# Substitutions in a minibinder against a polyketide cyclase

The target is a polyketide cyclase from Gammaproteobacteria.

Target sequence: MKITKKIVINQPADLVWNFIAYDFDQAHLWMGPIPHSYAIGTGNSKQGAPMEGRICHLSDKADGAKAKEVITAFDDANKSLTFEVTSINVPAIIPIKKNVVSMTVKSLGRNQSQVIWVSRPQIKAFAYPLYPLLKLGAGAAFKGLLKDLKNYAENHLTQSSAASKLKSA

Starting binder sequence: MSEELKKEMKQLFEFLILMAKAAVDNADNDDEYDDAEYVLSTVEDFADSYGGDDDDYDKLYKLFDKLYQ

Folding the sequences together gives this model.
């Protein structure tokens, strides 16, 4: 299964890339479904990534379901990263095994960017009759996350542009 | 059907409800919204009736056949 979603964000590509890549562990600040998130590991990966991955909580329960998201590719020059999503504390009947996500930021001009989200979820064999529903729901969820990113980037940056300049330097 | 299998099927329907709700919440036009609402209401009806008789599985397979169309 392959799902591609795109969104236009009225902010510079470098700034949007900073939120996606360098603030990777801050997903809870913009992802509506994610109440808590934090980094995996304490140092840069060999690929120049700012962290090895993140844990995203899928509920407010401390022992509840979580997404473990490990960075597997990082290309700062082309503003692209890839991470592998696996589940923690998710019932076995849930039909998603693993998801590979790539995010790319492209400049559309001085103050406009396109974010491209490509997801490749692996579906358990018994669940192939559910394929249309799973594709519909996953695509909608990823579209919702991109809308959340757009809202955050366009509203947050009016209040914190000085902090972003310090990080980018 | 075992009670364990009934419990597992309920967890699956709850997940399908979440997926359908995401489709409703993120619909961009009336056609997407109407399709998503139909799927959501259908999955919710199965979830509410699940644990009844064997025709719950027939309803599920009919839903999947419709989605493949």

All structures and binding effects described here are predicted by computation, and none has been measured.

## Trial 1: A22F

A22F on the binder raises predicted binding relative to the starting sequence. With Ala22 in helix 1, the binder cannot be placed reliably on the target, whereas Phe22 rests against the target's Ala140 and Ala141. These small residues plausibly leave a shallow surface that an aromatic ring covers better than a methyl group. The variant becomes the parent sequence, on which the next trial builds.

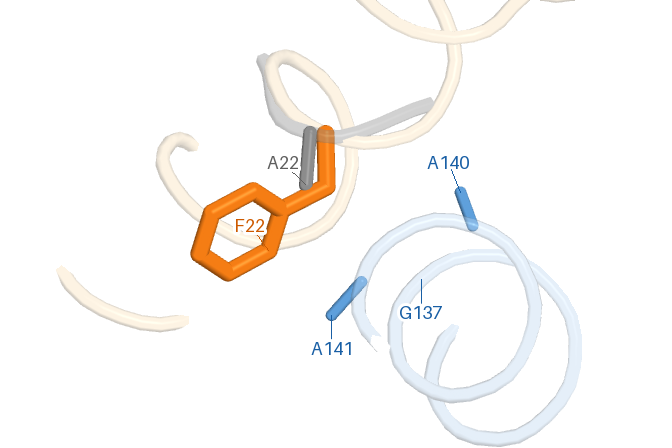
A22F beside target Gly137, Ala140 and Ala141, with the old side chain in gray, the new one in orange and the target's residues in blue. These views use one predicted model apiece and draw its polar contacts as dashes; the text goes by what most predictions agree on, which may be fewer bonds.

## Trial 2: K21Q and Y68F

Per the model, K21Q with Y68F probably enhances recognition of the target greatly. Position 21 in helix 1 makes no lasting contact as either residue. In helix 3, Tyr68 touches target Pro132, while Phe68 also reaches Leu133. Binder Leu60 and Tyr61 newly meet target Leu130 and Pro129, respectively. Losing the hydroxyl may suit this nonpolar patch, though neither substitution is tested alone. Both are carried forward.

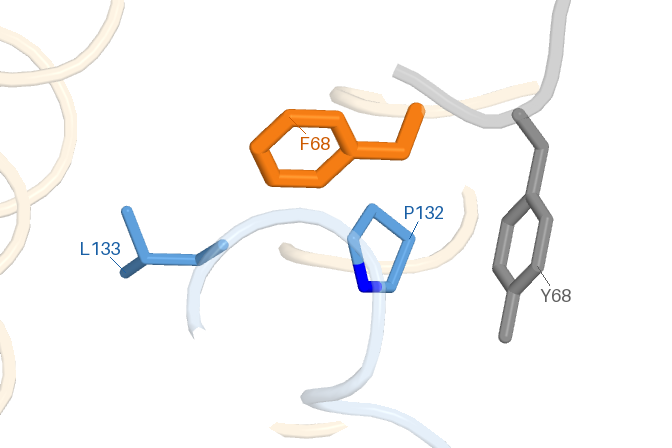
Y68F near target Pro132 and Leu133, with the old binder overlaid on the new pose.

## Trial 3: F15I and L60A

With F15I and L60A, the binder's predicted hold on the target loosens sharply. In the parent sequence, Phe15 in helix 1 lies against target Ile94, Pro95 and Leu134, and Leu60 in helix 3 against target Leu130. The variant has no dependable placement, perhaps because both substitutions remove hydrophobic bulk. Neither is kept.

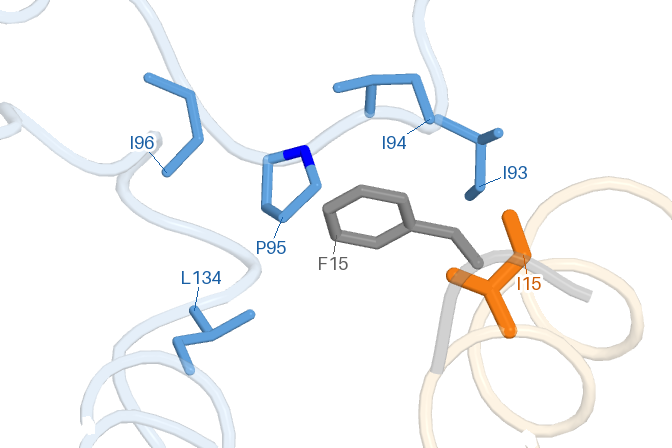
F15I among target Ile93, Ile94, Pro95, Ile96 and Leu134.

## Trial 4: F15Y, M19Y and F22Y

The F15Y/M19Y/F22Y variant falls far short of the parent sequence in modelled binding. All three sites lie on the contact face of helix 1, where Met19, between the two phenylalanines, touches target Leu133, Leu134, Gly137 and Ala138. With three tyrosines, no convincing complex forms. Burying hydroxyls, or replacing flexible methionine with a rigid ring, may be costly. The set is discarded.

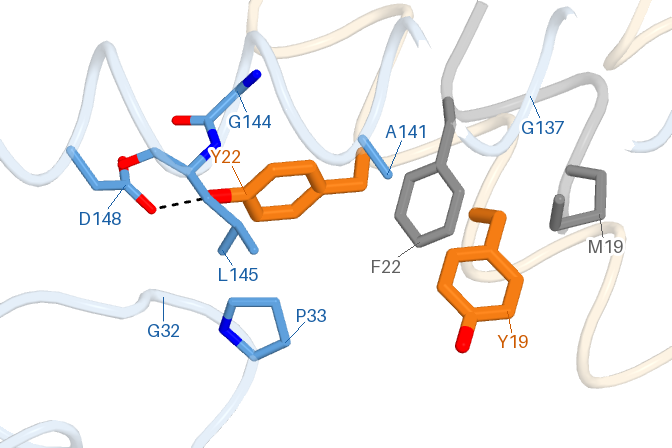
F22Y and M19Y with target residues including Gly137, Ala141 and Gly144.

## Trial 5: F15Y, L16S and M19Y

F15Y, L16S and M19Y bring predicted binding far below that of the parent sequence. Leu16 in helix 1 normally meets target Leu130 and Leu133, and small, polar serine is probably a poor partner for two leucines. Although Phe22 is intact this time, the binder again lacks a reliable position, and the parent sequence stands.

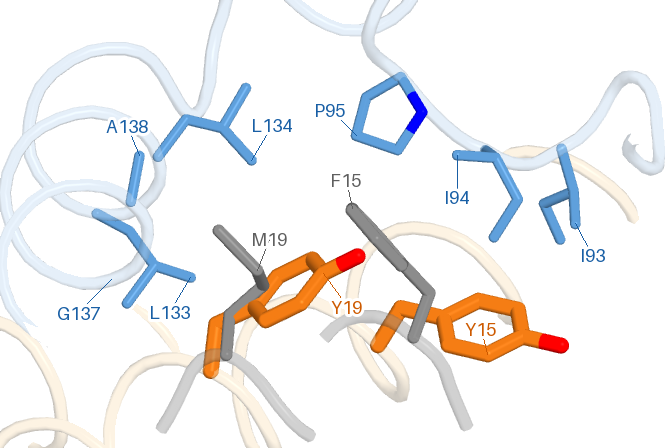
M19Y and F15Y with target residues including Ile94, Pro95, Leu134 and Gly137.

## Trial 6: N26H

According to the model, N26H probably impairs recognition severely. Asn26 in helix 1 touches target Ala140 and hydrogen-bonds to its backbone. His26 touches target Ala140 and Gly144 and keeps a main-chain hydrogen bond to Lys143, but loses the bond to Ala140. The likely cost is a polar interaction given up without a replacement. Asn26 stays.

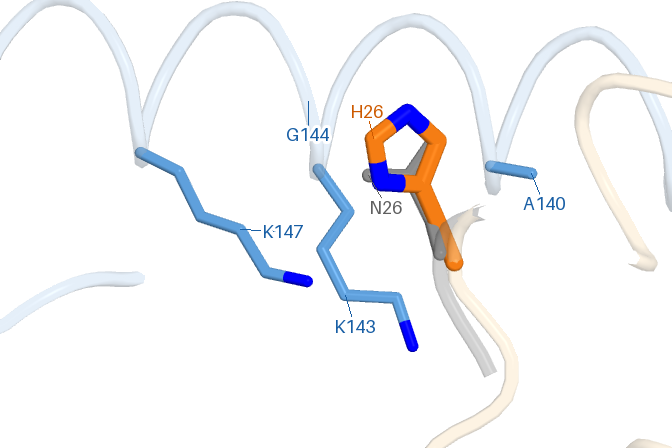
N26H beside target Ala140, Lys143, Gly144 and Lys147.

## Trial 7: A20Y and F64Y

With A20Y and F64Y, the computed hold on the target tightens. Ala20 in helix 1 grazes target Leu133, and Phe64 in helix 3 touches target Leu130 and Leu133, yet neither tyrosine makes a persistent contact. Elsewhere, binder Asp35 gains target Leu136, and binder Tyr38 gains target Pro132 and Leu136, while binder Ala23, Leu60 and Tyr61 lose contacts. This exchange does not clearly explain the improvement. Both substitutions enter the parent sequence.

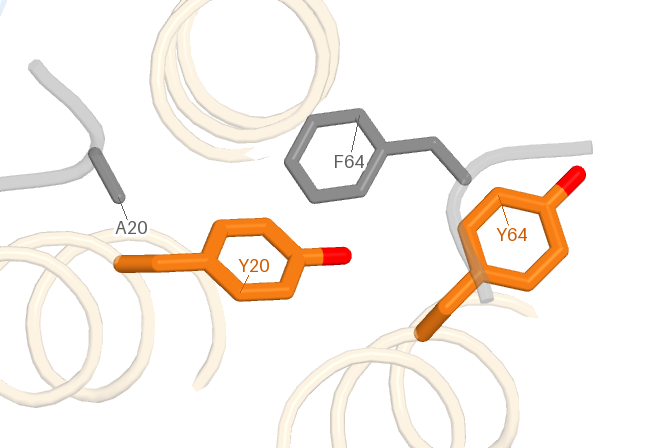
F64Y and A20Y, with the old binder overlaid on the new pose.

## Trial 8: E8F, Q11L and L12V

The E8F/Q11L/L12V variant is predicted to underperform the parent sequence by a wide margin. These helix 1 positions face a target loop: Glu8 meets its Ile93, Gln11 its Pro91, and Leu12 its Ile93 and Pro95. The variant cannot be positioned with confidence, suggesting that nonpolar character alone does not ensure a fit to this loop. It is dropped.

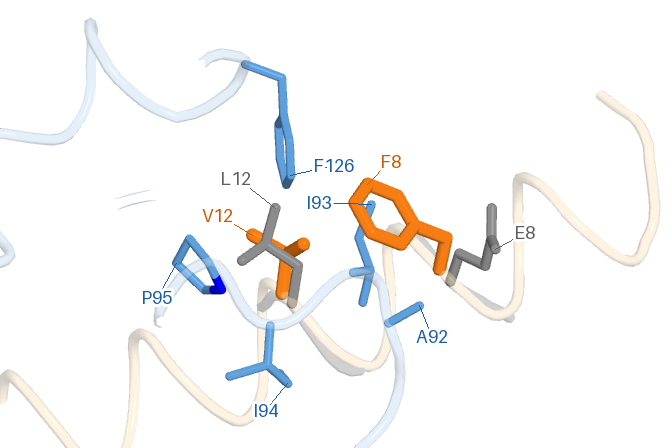
L12V and E8F near target Ile93, Ile94 and Pro95, with the variant overlaid on the earlier pose.

## Trial 9: N26Q, T42S and Y64V

N26Q, T42S and Y64V lift predicted binding above that of the parent sequence. Gln26 gives up the hydrogen bond to target Ala140 but still touches that residue, adds Gly144, keeps the main-chain bond to Lys143 and gains a hydrogen bond to Lys147. Position 42 in helix 2 touches target Leu133 either way, and position 64 remains without steady contact. The longer amide's reach may help, but it is not tested separately. All three are retained.

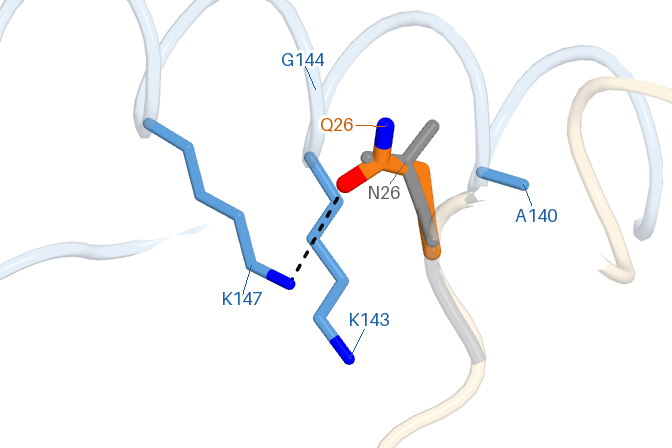
N26Q beside target Ala140, Lys143, Gly144 and Lys147.

## Trial 10: Q11E, D30P and V43L

Per the model, Q11E, D30P and V43L together probably weaken recognition greatly. In the parent sequence, Gln11 touches target Pro91; in helix 2, Asp30 has no regular partner and Val43 brushes target Leu133. The variant finds no clear binding position. Added charge beside the loop, a backbone constrained by proline or extra bulk could each contribute. None is adopted.

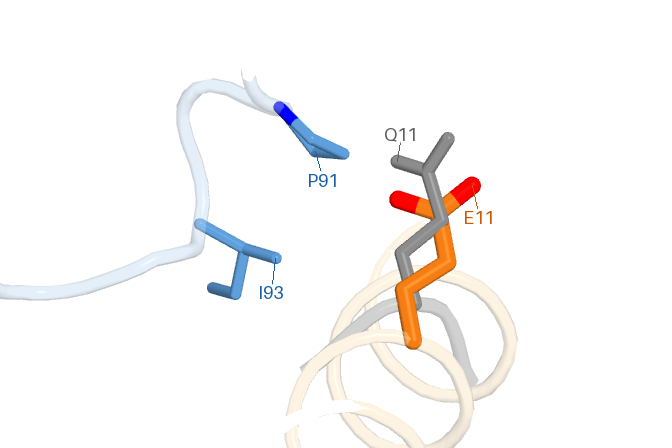
Q11E beside target Pro91 and Ile93.

## Trial 11: S49T, G51K and Y57M

With S49T, G51K and Y57M, the modelled hold loosens. Position 49 in helix 2 and loop position 51 stay out of steady contact. Met57 in helix 3 reaches target Phe126, which Tyr57 does not, and binder Tyr20 engages target Leu133 and Leu136. However, binder Leu16, Met19 and Phe22 lose target Leu130, Leu133 and Ala140, respectively. Those helix 1 losses may outweigh the gains. The parent sequence is unchanged.

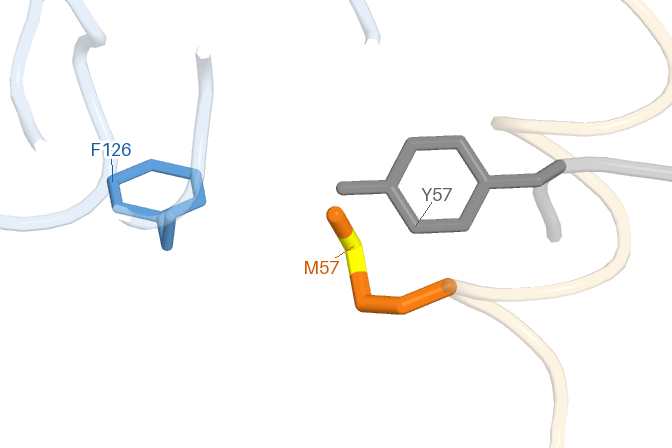
Y57M near target Phe126, with the old binder overlaid on the new pose.

## Trial 12: E8Q

The E8Q variant trails the parent sequence in predicted binding. Glutamate and glutamine at this helix 1 site both lie against target Ile93, so the contacts do not explain the decline. Glu8 is kept.

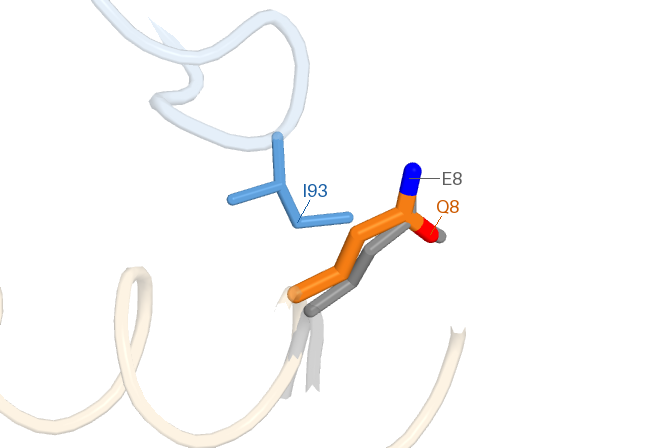
E8Q beside target Ile93.

## Trial 13: E8L, M9L and F15Y

E8L, M9L and F15Y send computed binding steeply down. In helix 1 of the parent sequence, Glu8 touches target Ile93, Met9 only skims it, and Phe15 sits against the same loop. Like the earlier variants containing Tyr15, this one has no trustworthy placement. The hydroxyl is therefore suspect, although it never appears as the sole change. The variant is set aside.

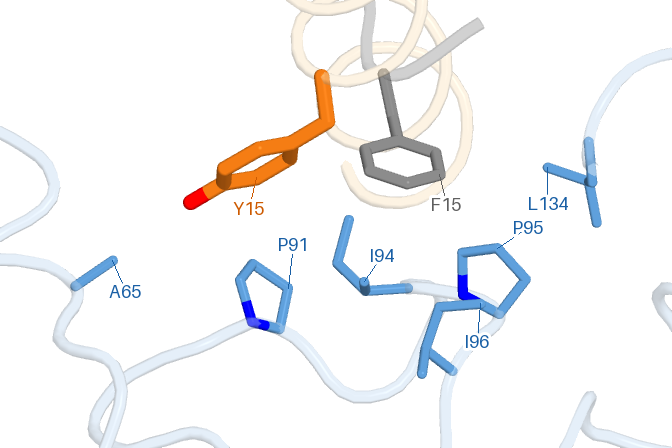
F15Y among target residues including Ile94, Pro95 and Leu134.

## Trial 14: D30P and V39R

The model indicates that D30P with V39R probably impairs recognition severely. Val39 in helix 2 contacts target Leu133 and Leu136, whereas Arg39 holds no stable contact; position 30 has none before or after. The binder shifts: its Leu12 and Tyr20 gain contacts, but Met19 leaves target Leu133, and Phe22 and Gln26 leave target Ala140. A long, charged side chain probably suits the leucines poorly, though proline may share responsibility. Neither is retained.

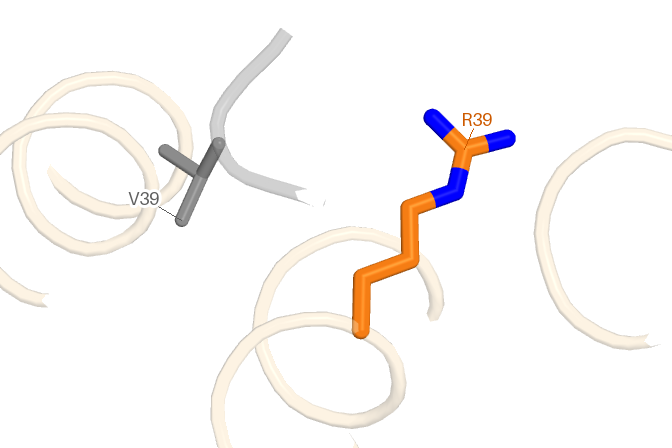
V39R, with the old binder overlaid on the new pose.

## Trial 15: L16F, F22I and D35N

With L16F, F22I and D35N, the binder's hold is expected to loosen. Each site keeps its target partners: Leu130 and Leu133 for position 16, Ala140 and Ala141 for position 22, and Leu136 for position 35 in helix 2. Binder Met19 trades target Leu133 for Leu134. Such similar contacts leave the cause unclear, though side-chain shape may matter. The parent sequence stands.

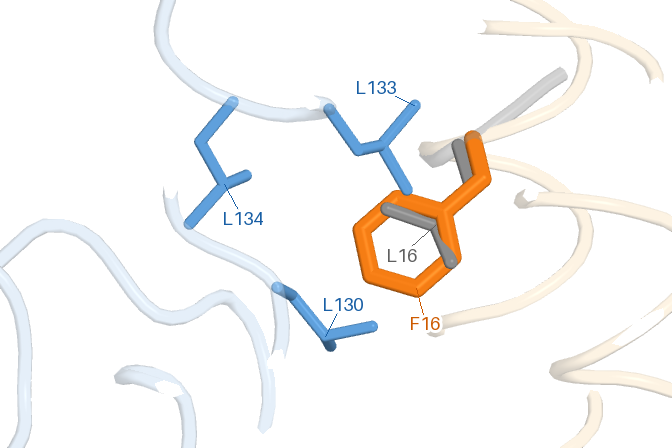
L16F beside target Leu130, Leu133 and Leu134.

## Trial 16: L5E and D45E

The L5E/D45E variant roughly parallels the parent sequence in predicted binding. Neither position 5 in helix 1 nor position 45 in helix 2 consistently touches the target before or after, which probably explains the tolerance. The substitutions are not carried forward.

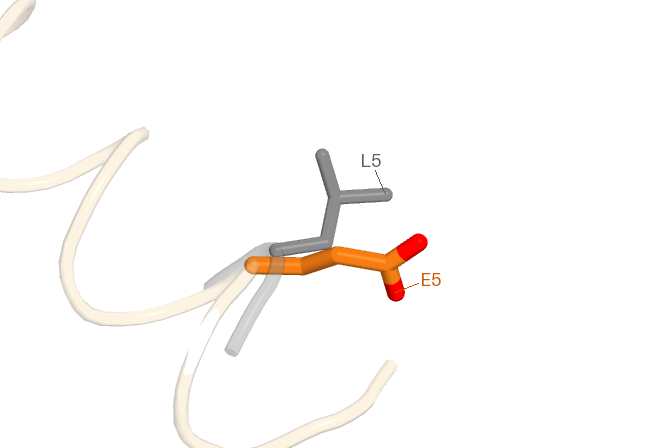
The L5E substitution on the binder.

## Trial 17: Q26E, V39I and V43L

Q26E, V39I and V43L lower predicted binding greatly. Glu26 keeps the contacts of glutamine, with a salt bridge replacing the hydrogen bond to target Lys147. Ile39 still meets target Leu133 and Leu136, and Leu43 makes fuller contact with target Leu133. These apparently favorable contacts do not account for the loss. Stripping water from a carboxylate, or crowding two enlarged helix 2 neighbors, might be responsible. The set is rejected.

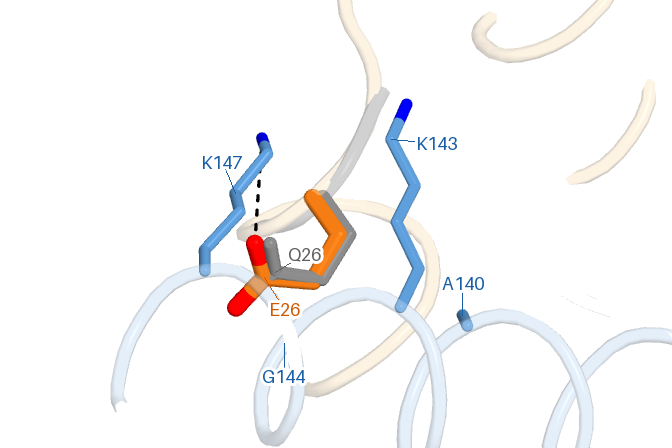
Q26E beside target Ala140, Lys143, Gly144 and Lys147.

## Trial 18: E8Q and K62A

Per the model, E8Q with K62A probably leaves recognition about as it is. Position 8 still touches target Ile93, and position 62 in helix 3 has no lasting partner in either form. Since E8Q alone is unfavorable, K62A may compensate, but no contact shows how. Neither is adopted.

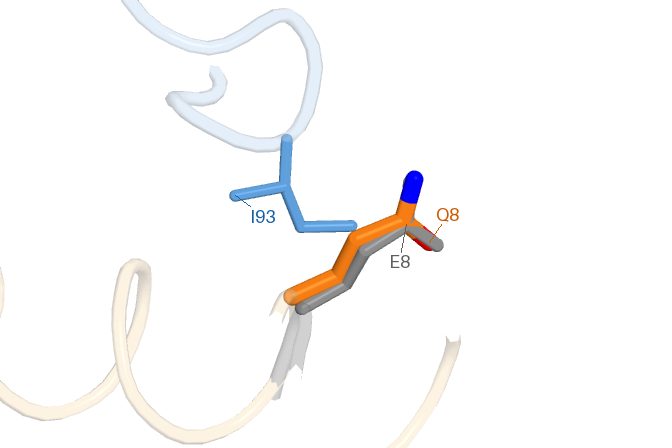
E8Q next to target Ile93.

## Trial 19: Y20A, V43L and Y57M

With Y20A, V43L and Y57M, the predicted hold tightens. Position 20 returns to alanine, still without steady contact. Leu43 settles against target Leu133, which valine only grazes, and Met57 reaches target Phe126. Binder Ala23, Gln26 and Leu60 gain packing against target Leu136, Lys143 and Leu130, respectively. Meanwhile, binder Met19 loses target Leu133, and binder Asp28 and Glu32 lose their respective salt bridges to target Lys147 and Lys143. V43L and Y57M also occur in unfavorable combinations, so their value seems to depend on the accompanying changes. All three are kept.

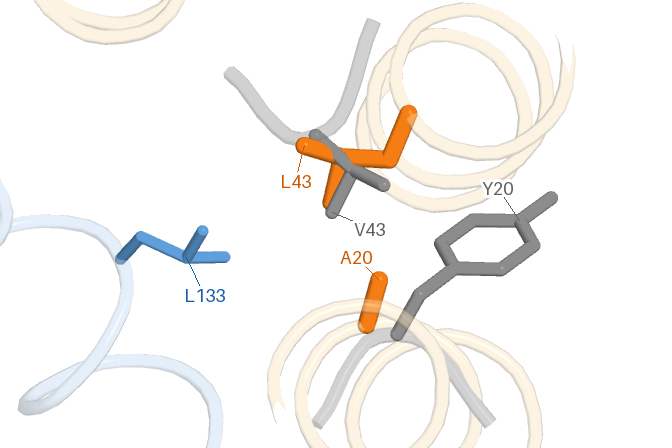
V43L and Y20A with target Leu133.

## The resulting design

The trial 19 variant is the best overall, with a confidently modelled interface and far better predicted binding than the start. Its net substitutions are K21Q, A22F, N26Q, T42S, V43L, Y57M, F64V and Y68F.

Final binder sequence: MSEELKKEMKQLFEFLILMAQFAVDQADNDDEYDDAEYVLSSLEDFADSYGGDDDDMDKLYKLVDKLFQ

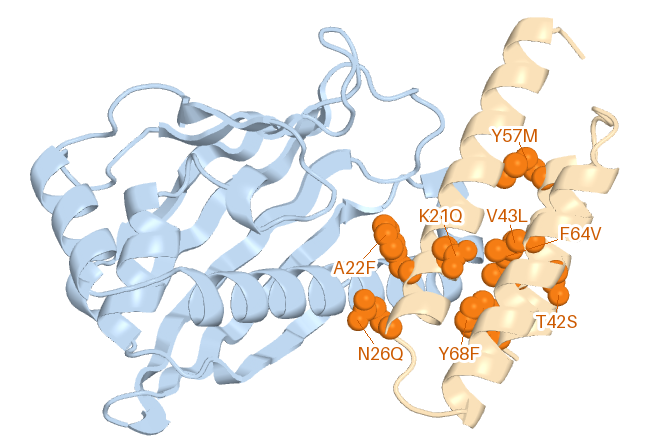
The final complex, with the target in pale blue, the binder in pale orange and side chains that differ from the start as orange spheres.

## What the target wants from a binder

The predictions favor a largely nonpolar face on helix 1. Binder Leu12 and Phe15 cover the target loop from Ile93 to Pro95, while binder Leu16, Met19, Phe22 and Ala23 follow the target helix from Leu130 to Ala141. Phenylalanine at 22 is the only gain shown by a single substitution.

Polar residues are favored at the edges. Binder Glu8 and Gln11 flank the target loop, Gln26 offers a neutral amide to target Lys147, and Asp28 pairs with target Lys143.

The other helices supply further hydrophobic packing. Binder Leu43 meets target Leu133, and binder Met57, Leu60, Tyr61, Val64 and Phe68 cover the target from Phe126 to Leu136.

The predictions argue directly against histidine at binder position 26 and against E8Q on its own. From combined substitutions, and so less certainly, they also disfavor tyrosine at 15, 19 or 22, smaller side chains at 12, 15, 16, 22 or 60, glutamate at 26, proline at 30 and arginine at 39.